# A helical minibinder against a bacterial GAF domain-containing protein

The starting design was a 64-residue minibinder that laid two helices and their connecting loop across a helical face of its target, a bacterial GAF domain-containing protein. Every structure and every effect on binding described here came from computation rather than experiment.

Target sequence: MPVFVSDAKLGAEKRKVVETALKILAELVKADGCSFMMKHDDSDEIEIVTSGEESAEVAGKKLGIRVKVGERIAGRSAAEKKPFLIVGDISHNKNFTHLKKYEEISSGLSVPGIKNGKVVGVINAKKSTSKDILTQDNLDTAKIIADIIAAEF

Starting binder sequence: SDVVDANTPDGRFEMKAFLKFIRMVKASRLGPKSKRRRIVRRIKKWARRKFPDSKEFHRQIDRV

This is the structural model for those sequences.
């Protein structure tokens, strides 16, 4: 189970909802890491406001990372309002360049959380083992969880 | 360990979040109904494991 930390700007109530949702996701899909990126109303950026990694230190270093809508897999997920699943050697995949320091990642997903037709944020999940990769069923599960999170915003 | 103290503010909040999550998955129109039922069953199993000593929570999980 990843260790989850959240940015203080999220507020205590939303933090607990988001962290609980991501813990559920990580358990259901056996993810090695998860994150929620909040879409800002006043910019074309998404920002990591909750991160789950191998330790609180690693997760804490992810907080505040921003990606532009349309860039990377997470930004494309927001721009296109579509789930994305990538499997295989992702160290050379343009859609994962923001994950370069995770060269051991064997699969990753990004899914948008949508409320009233608007992207509220993006969920990311990853696995680092080739024996246990993320599947289409896992992507569908993540989409349900993303929309559940979005409903709280 | 995965076990959480049900008698803390954080524990009570998390139990409410599980119940809300289960209700929202059941109300979702995403994917096949059989998949949503399987997700609910797995969440319920994990929720019971996480709060093993809260009889009230287990009753709430059984009802949702």
């Amino acid at each position: 189970m990843p260790v989850f930390v959240s940015d203080a700007k999220l507020g205590a109530e939303k933090r607990k909802v988001v962290e609980t949702a991501l813990k559920i996701l990580a358990e259901l899909v056996k993810a090695d890491g998860c994150s929620f990126m909040m879409k800002h109303d006043d910019s074309d950026e998404i920002e990591i406001v909750t991160s789950g990694e191998e330790s609180a230190e690693v997760a804490g270093k992810k907080l505040g990372i921003r990606v532009k809508v349309g860039e990377r897999i997470a930004g494309r997920s927001a721009a296109e309002k579509k789930p994305f699943l990538i499997v295989g050697d992702i160290s050379h995949n343009k859609n994962f360049t923001h994950l370069k320091k995770y060269e051991e990642i064997s699969s990753g997903l990004s899914v948008p959380g949508i409320k009233n037709g608007k992207v509220v944020g993006v969920i990311n999940a990853k696995k680092s083992t080739s024996k246990d990769i993320l599947t289409q069923d896992n992507l569908d599960t993540a989409k349900i969880i993303a929309d559940i999170i979005a409903a709280e915003f | 360990s995965d076990v959480v103290d049900a008698n803390t503010p954080d524990g009570r909040f998390e139990m409410k979040a599980f119940l809300k999550f289960i209700r929202m998955v059941k109300a979702s129109r995403l994917g096949p109904k059989s998949k949503r039922r399987r997700i609910v069953r797995r969440i319920k199993k994990w929720a019971r494991r996480k709060f093993p000593d809260s009889k009230e929570f287990h009753r709430q999980i059984d009802r949702v």

The middle of the interface was hydrophobic, with binder F18, F21, M24, I43 and W46 gathered over a patch around target I24 and I148. Charged pairs lined the rim. On helix 1, binder D10 met target K16 and binder K20 met target E152, while on helix 2, binder K35 and R38 faced target D137.

Each step swapped one or two binder residues in the parent, meaning the best design up to that point.

## Helix 2 and its neighbors

The first step was R36W, at a helix 2 arginine that had no lasting contact with the target. The predicted call was a large loss of binding, and the starting design stayed the parent. The variant could not be placed reliably on the target, and the contacts did not explain why this position mattered so much.

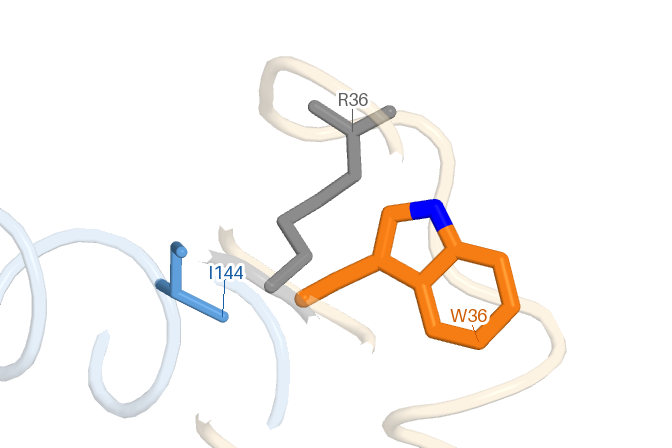
R36W near target I144, with the old side chain in gray, the new one in orange and target residues in blue. The close-ups each come from a single predicted structure, whose polar contacts are dashed; only those that persist from model to model count as bonds in the text.

Next came R42F. The arginine had rested against target L28 and hydrogen-bonded to its backbone. Upon this swap, the complex was predicted to form far less readily, and the parent was kept. No convincing arrangement emerged, but a rigid ring may have fitted poorly where a flexible chain had lain along the surface.

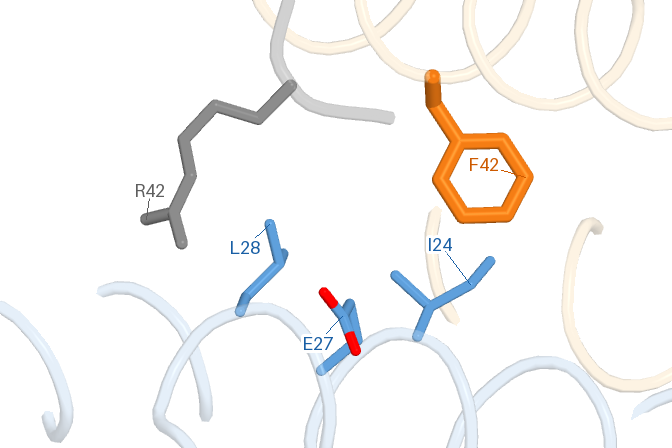
R42F laid onto the parent's pose, with target I24, E27 and L28.

E14L and I39H went in together. Binder E14, on helix 1, had only grazed target T20, while binder I39 had leaned on target T141. Put simply, the pair made the binder stick less tightly in the model, and it was dropped. The variant's position was uncertain. A polar ring at the edge of the hydrophobic patch was a plausible cause, though the two swaps could not be separated.

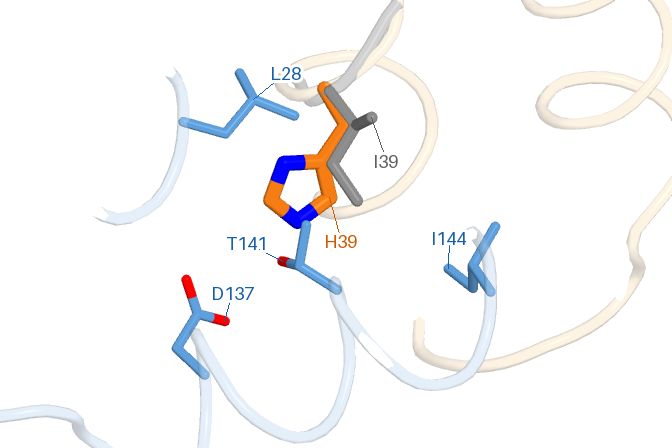
I39H superimposed on the parent's pose, with target L28, D137, T141 and I144.

K35Q replaced a lysine that had formed salt bridges with target D137 and D140. Predicted binding stayed about where it was, and so did the parent. The glutamine gave up both bridges and settled against target I144. Those charge pairs may have been worth little, as exposed ones often are, or the new packing may have made up for them.

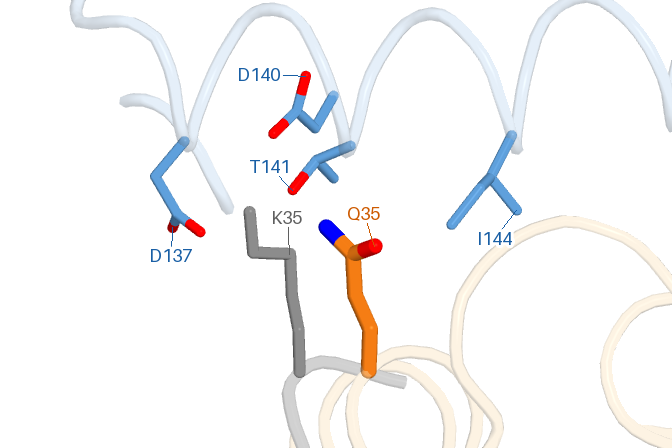
K35Q with target D137, D140, T141 and I144.

The following step combined F18Y, at a helix 1 ring lying on target I24, with R42A, at the arginine that held target L28. The computed effect was essentially neutral, and neither swap was carried forward. The tyrosine touched target T20 as well as I24, while the alanine scarcely reached target L28. Binder K35 gained hydrogen bonds to target D137 and T141 but lost its bridge to target D140, and binder R49 parted from target E27. Arginine was thus dispensable at binder position 42, at least alongside Y18, which suggested that R42F had suffered from the ring it added.

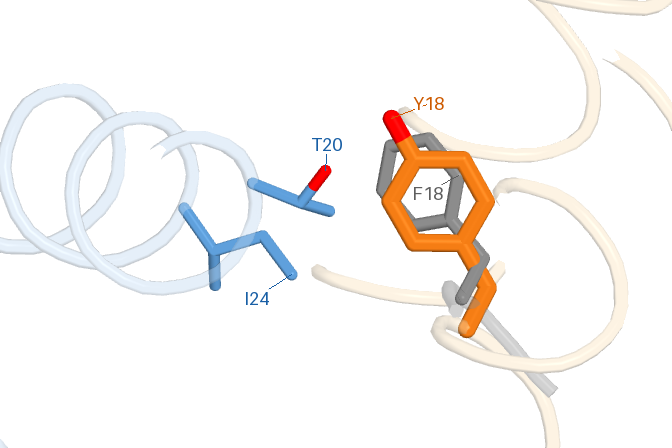
F18Y with target T20 and I24.

## The hydrophobic patch and its charged rim

E14K was paired with F21V. Binder E14 had been at the fringe of target T20, whereas binder F21 had sat among target A21, I24, I145 and I148. The prediction was sharply reduced binding, and both swaps were discarded. There was no dependable complex to inspect. Valine may have been too short to fill the central patch, and the new lysine may have been repelled by nearby target K16 and K23.

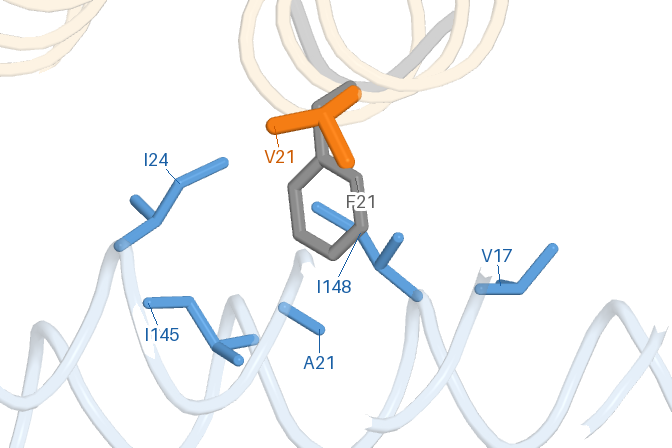
F21V laid onto the parent's pose, with target V17, A21, I24, I145 and I148.

K35E reversed the charge of the lysine that bridged to target D137 and D140. With this swap, the modelled complex formed far less readily, and the parent stood. Although the variant found no clear seat on the target, the comparison with K35Q was informative. Removing the positive charge had been tolerated, so the likely trouble was placing a carboxylate beside two aspartates.

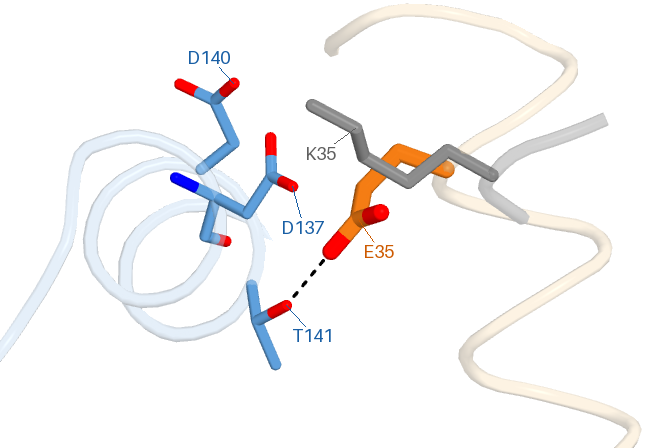
K35E with target D137, D140 and T141.

M24Y exchanged a methionine that had lain against target I148. It left the binder predicted to hold the target less tightly, and it was not kept. The tyrosine still touched target I148 and reached target A151 too, so the contacts alone did not account for the loss. Perhaps a stiff ring adapted to this surface less well than a flexible chain.

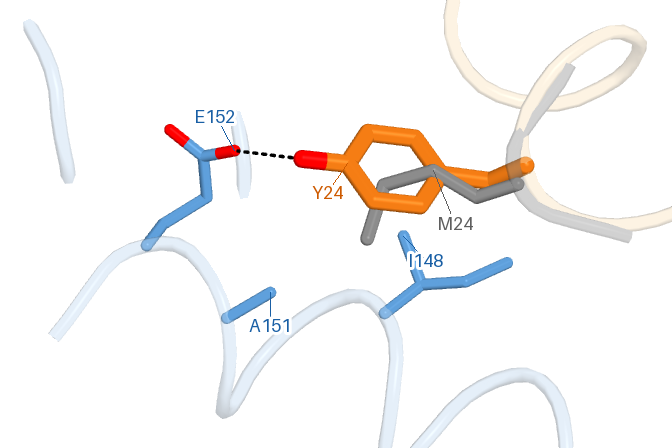
M24Y with target I148, A151 and E152.

E14H, on its own, changed the glutamate that skimmed target T20. Computed binding went down, leaving the parent in place. The histidine made only glancing contact with target K16, T20 and K23, and a close approach of like charges between binder K50 and target K23 disappeared. The glutamate may have helped through longer-range attraction to the target's lysines, which would also fit the losses in the pairs containing E14L and E14K.

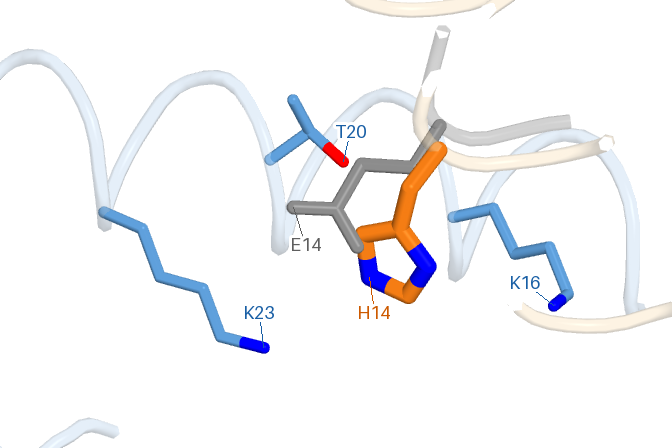
E14H with target K16, T20 and K23.

K20E and I39A altered the lysine paired with target E152 and the isoleucine resting on target T141. The combination was predicted to be strongly unfavorable and was set aside. No trustworthy pose was found. One swap set an acid opposite an acid and the other removed hydrophobic bulk, so either or both could have been responsible.

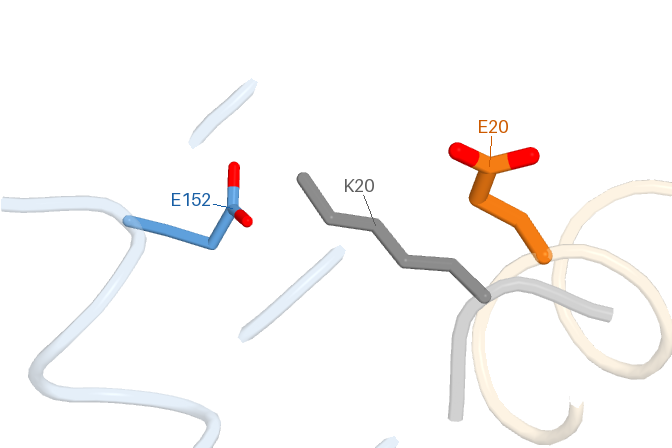
K20E with target E152.

R38H replaced an arginine that had formed a salt bridge with target D137. The predicted call was no real change in binding, and the parent remained. The histidine made no consistent contact with the target. As with K35Q, a salt bridge to this acidic corner appeared to be expendable.

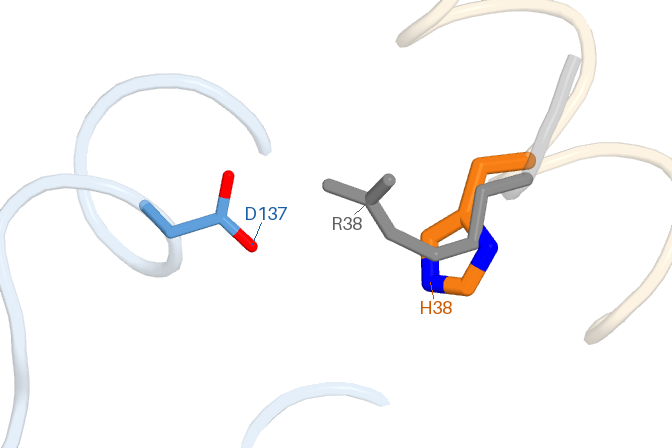
R38H with target D137.

F21I changed the central phenylalanine, which had touched target A21, I24, I145 and I148. Upon this swap, the complex was predicted to form far more readily, and the variant became the parent. The isoleucine kept target A21, I24 and I148 and exchanged target I145 for T20. Nearby, binder A17 gained contact with target K16 and V17, and binder F18 with target T20, although binder K35 lost its bridge to target D140. My reading was that the ring had propped helix 1 away from the target, and isoleucine let it settle while still filling the patch. Valine, one carbon smaller, may have fallen short, but it had been tried only with E14K.

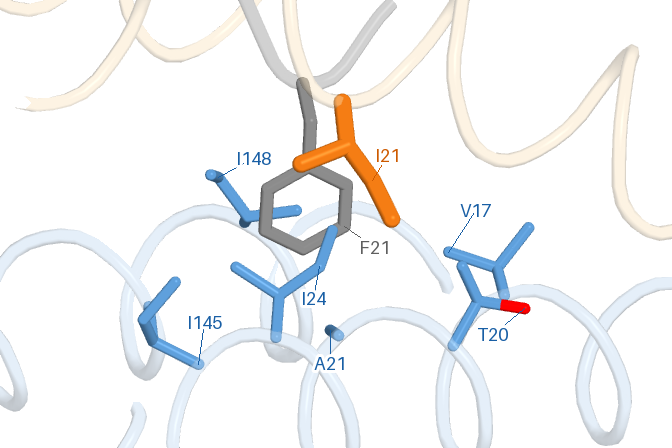
F21I with target V17, T20, A21, I24, I145 and I148.

## The face of helix 1 and the loop

On the parent carrying I21, A17Y was combined with K35S. The alanine had fitted against target K16, V17 and T20, and the lysine had engaged target D137, D140 and T141. In short, the binder was expected to stick far less tightly, and the pair was dropped. The tyrosine stretched toward target I148 and E152, binder F18 and I21 both lost target T20, and the serine retained only a hydrogen bond to target D137. Bulk at binder position 17 plausibly undid the close seating of helix 1, though the serine may have shared the blame.

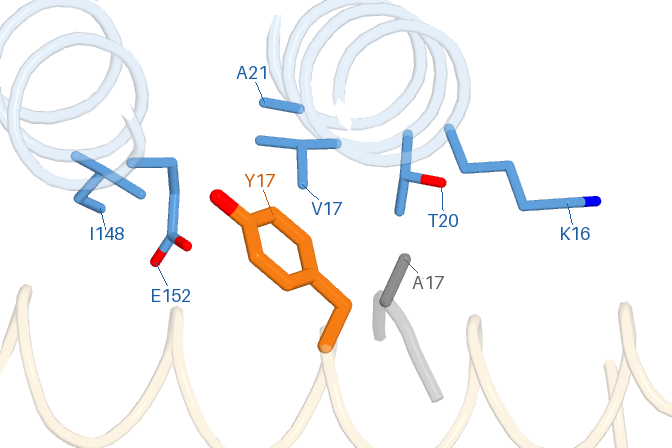
A17Y with target K16, V17, T20, A21, I148 and E152.

F18H came with R36K. The phenylalanine had covered target T20 and I24, while the arginine had just brushed target I144. Predicted binding fell steeply, and the parent was unchanged. The variant could not be positioned with confidence. Histidine may have been too polar for a site that had accepted phenylalanine and tyrosine, but R36W had already shown the other position to be sensitive.

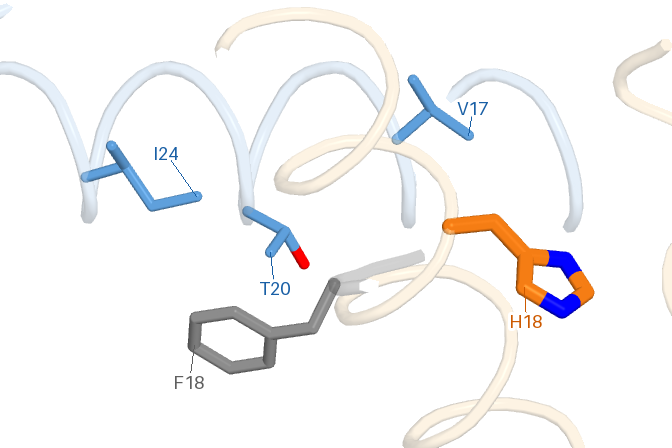
F18H superimposed on the parent's pose, with target V17, T20 and I24.

D10Y and S28N changed the aspartate bridged to target K16 and a loop serine lightly touching target I144. The computed effect was unfavorable, so neither was retained. The tyrosine hydrogen-bonded to target K23, and the asparagine lay on target I144 and hydrogen-bonded to target D147. However, the bridge to target K16 was gone, binder L30 came away from target K143 and I144, and binder A17 lost target V17. The new contacts apparently did not repay those losses.

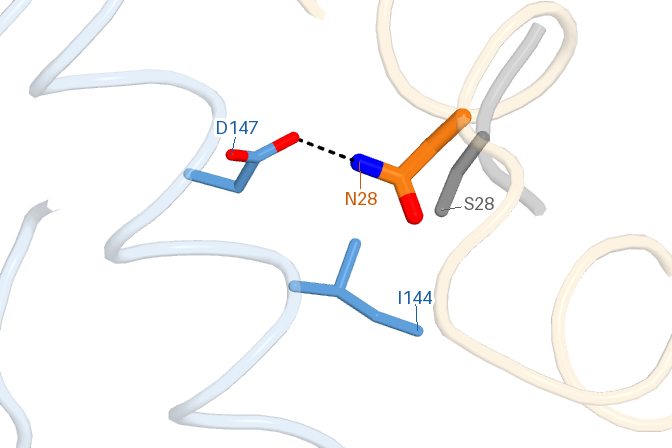
S28N with target I144 and D147.

## The two ends of helix 1

M15I and M24R replaced two methionines, the first with no regular target contact and the second lying on target I148. The prediction was that binding hardly changed, and the parent stayed. Binder I15 remained out of contact. Binder R24 lay along target I148 and A151, hydrogen-bonded to the backbone of the former and bridged to target E152. Binder K20 also picked up target E13, and binder V25 reached target I148. These extra contacts brought no evident gain, unless M15I masked one.

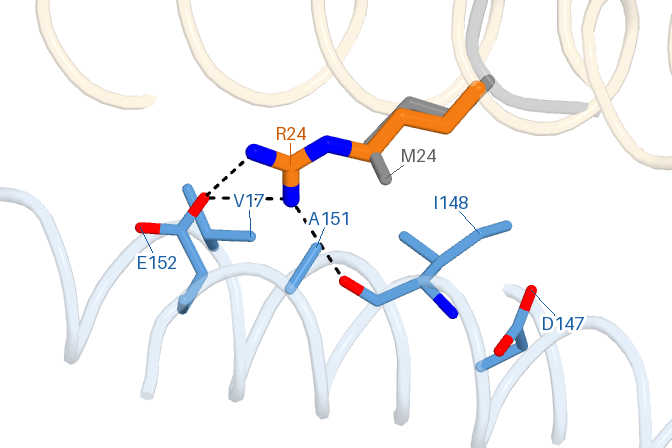
M24R with target V17, D147, I148, A151 and E152.

D10E lengthened the acid that paired with target K16. Modelled binding was about as ready as before, and the swap was not adopted. The glutamate bridged to both target R15 and K16. The added pairing was probably too exposed, or the longer chain too mobile, to yield a net benefit.

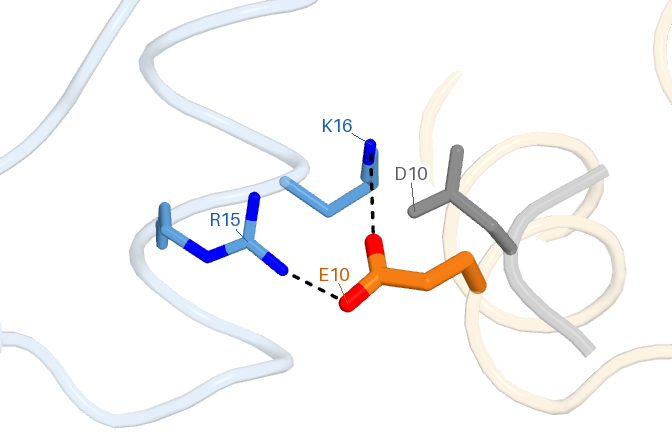
D10E with target R15 and K16.

F13L was combined with M24R. In the parent, the phenylalanine had rested on target K16 and the methionine on target I148. Put simply, the pair was predicted to make the binder stick more tightly, and this variant became the parent. The leucine nestled against target A12, E13 and K16, while the arginine again lay along target I148 and A151, with its backbone hydrogen bond and its bridge to target E152. Binder V25 gained target I148, and binder R42 lost its hydrogen bond to target L28. Since M24R had been neutral alongside M15I, the leucine may have made the difference, but neither swap was tested alone.

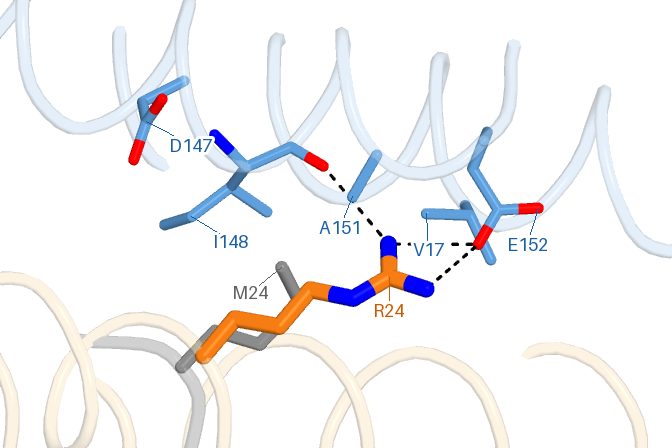
M24R, as paired with F13L, with target V17, D147, I148, A151 and E152.

## The whole interface

The best design overall carried F13L, F21I and M24R. It was predicted to bind far better than the start, and its interface was modelled with confidence.

Final binder sequence: SDVVDANTPDGRLEMKAFLKIIRRVKASRLGPKSKRRRIVRRIKKWARRKFPDSKEFHRQIDRV

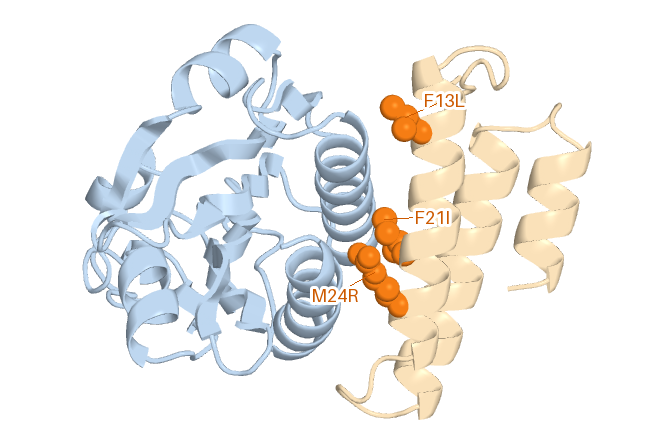
The final complex, with the target in pale blue, the binder in pale orange and the side chains changed by F13L, F21I and M24R as orange spheres.

The predictions favored a binder whose helix 1 sat closely on target T20, A21, I24 and I148. The clearest preference was for isoleucine at binder position 21, apparently supported by a small residue at 17 and phenylalanine or tyrosine at 18. Leucine at 13 and arginine at 24 were favored as a pair. Binder L30, I39, I43 and W46 completed the hydrophobic contact, although none was varied alone.

At the rim, the favored designs kept acids at binder positions 10 and 14 near target K16, a lysine at binder position 20 facing target E152, and binder R36, whose role went unexplained. The salt bridges from binder K35 or R38 could be given up at little predicted cost. The single swaps argued against an acid at binder position 35, histidine at 14, and aromatic rings at 24, 36 and 42. With less certainty, the paired swaps argued against bulk at 17, histidine at 18, an acid at 20, valine at 21, and a small or polar residue at 39.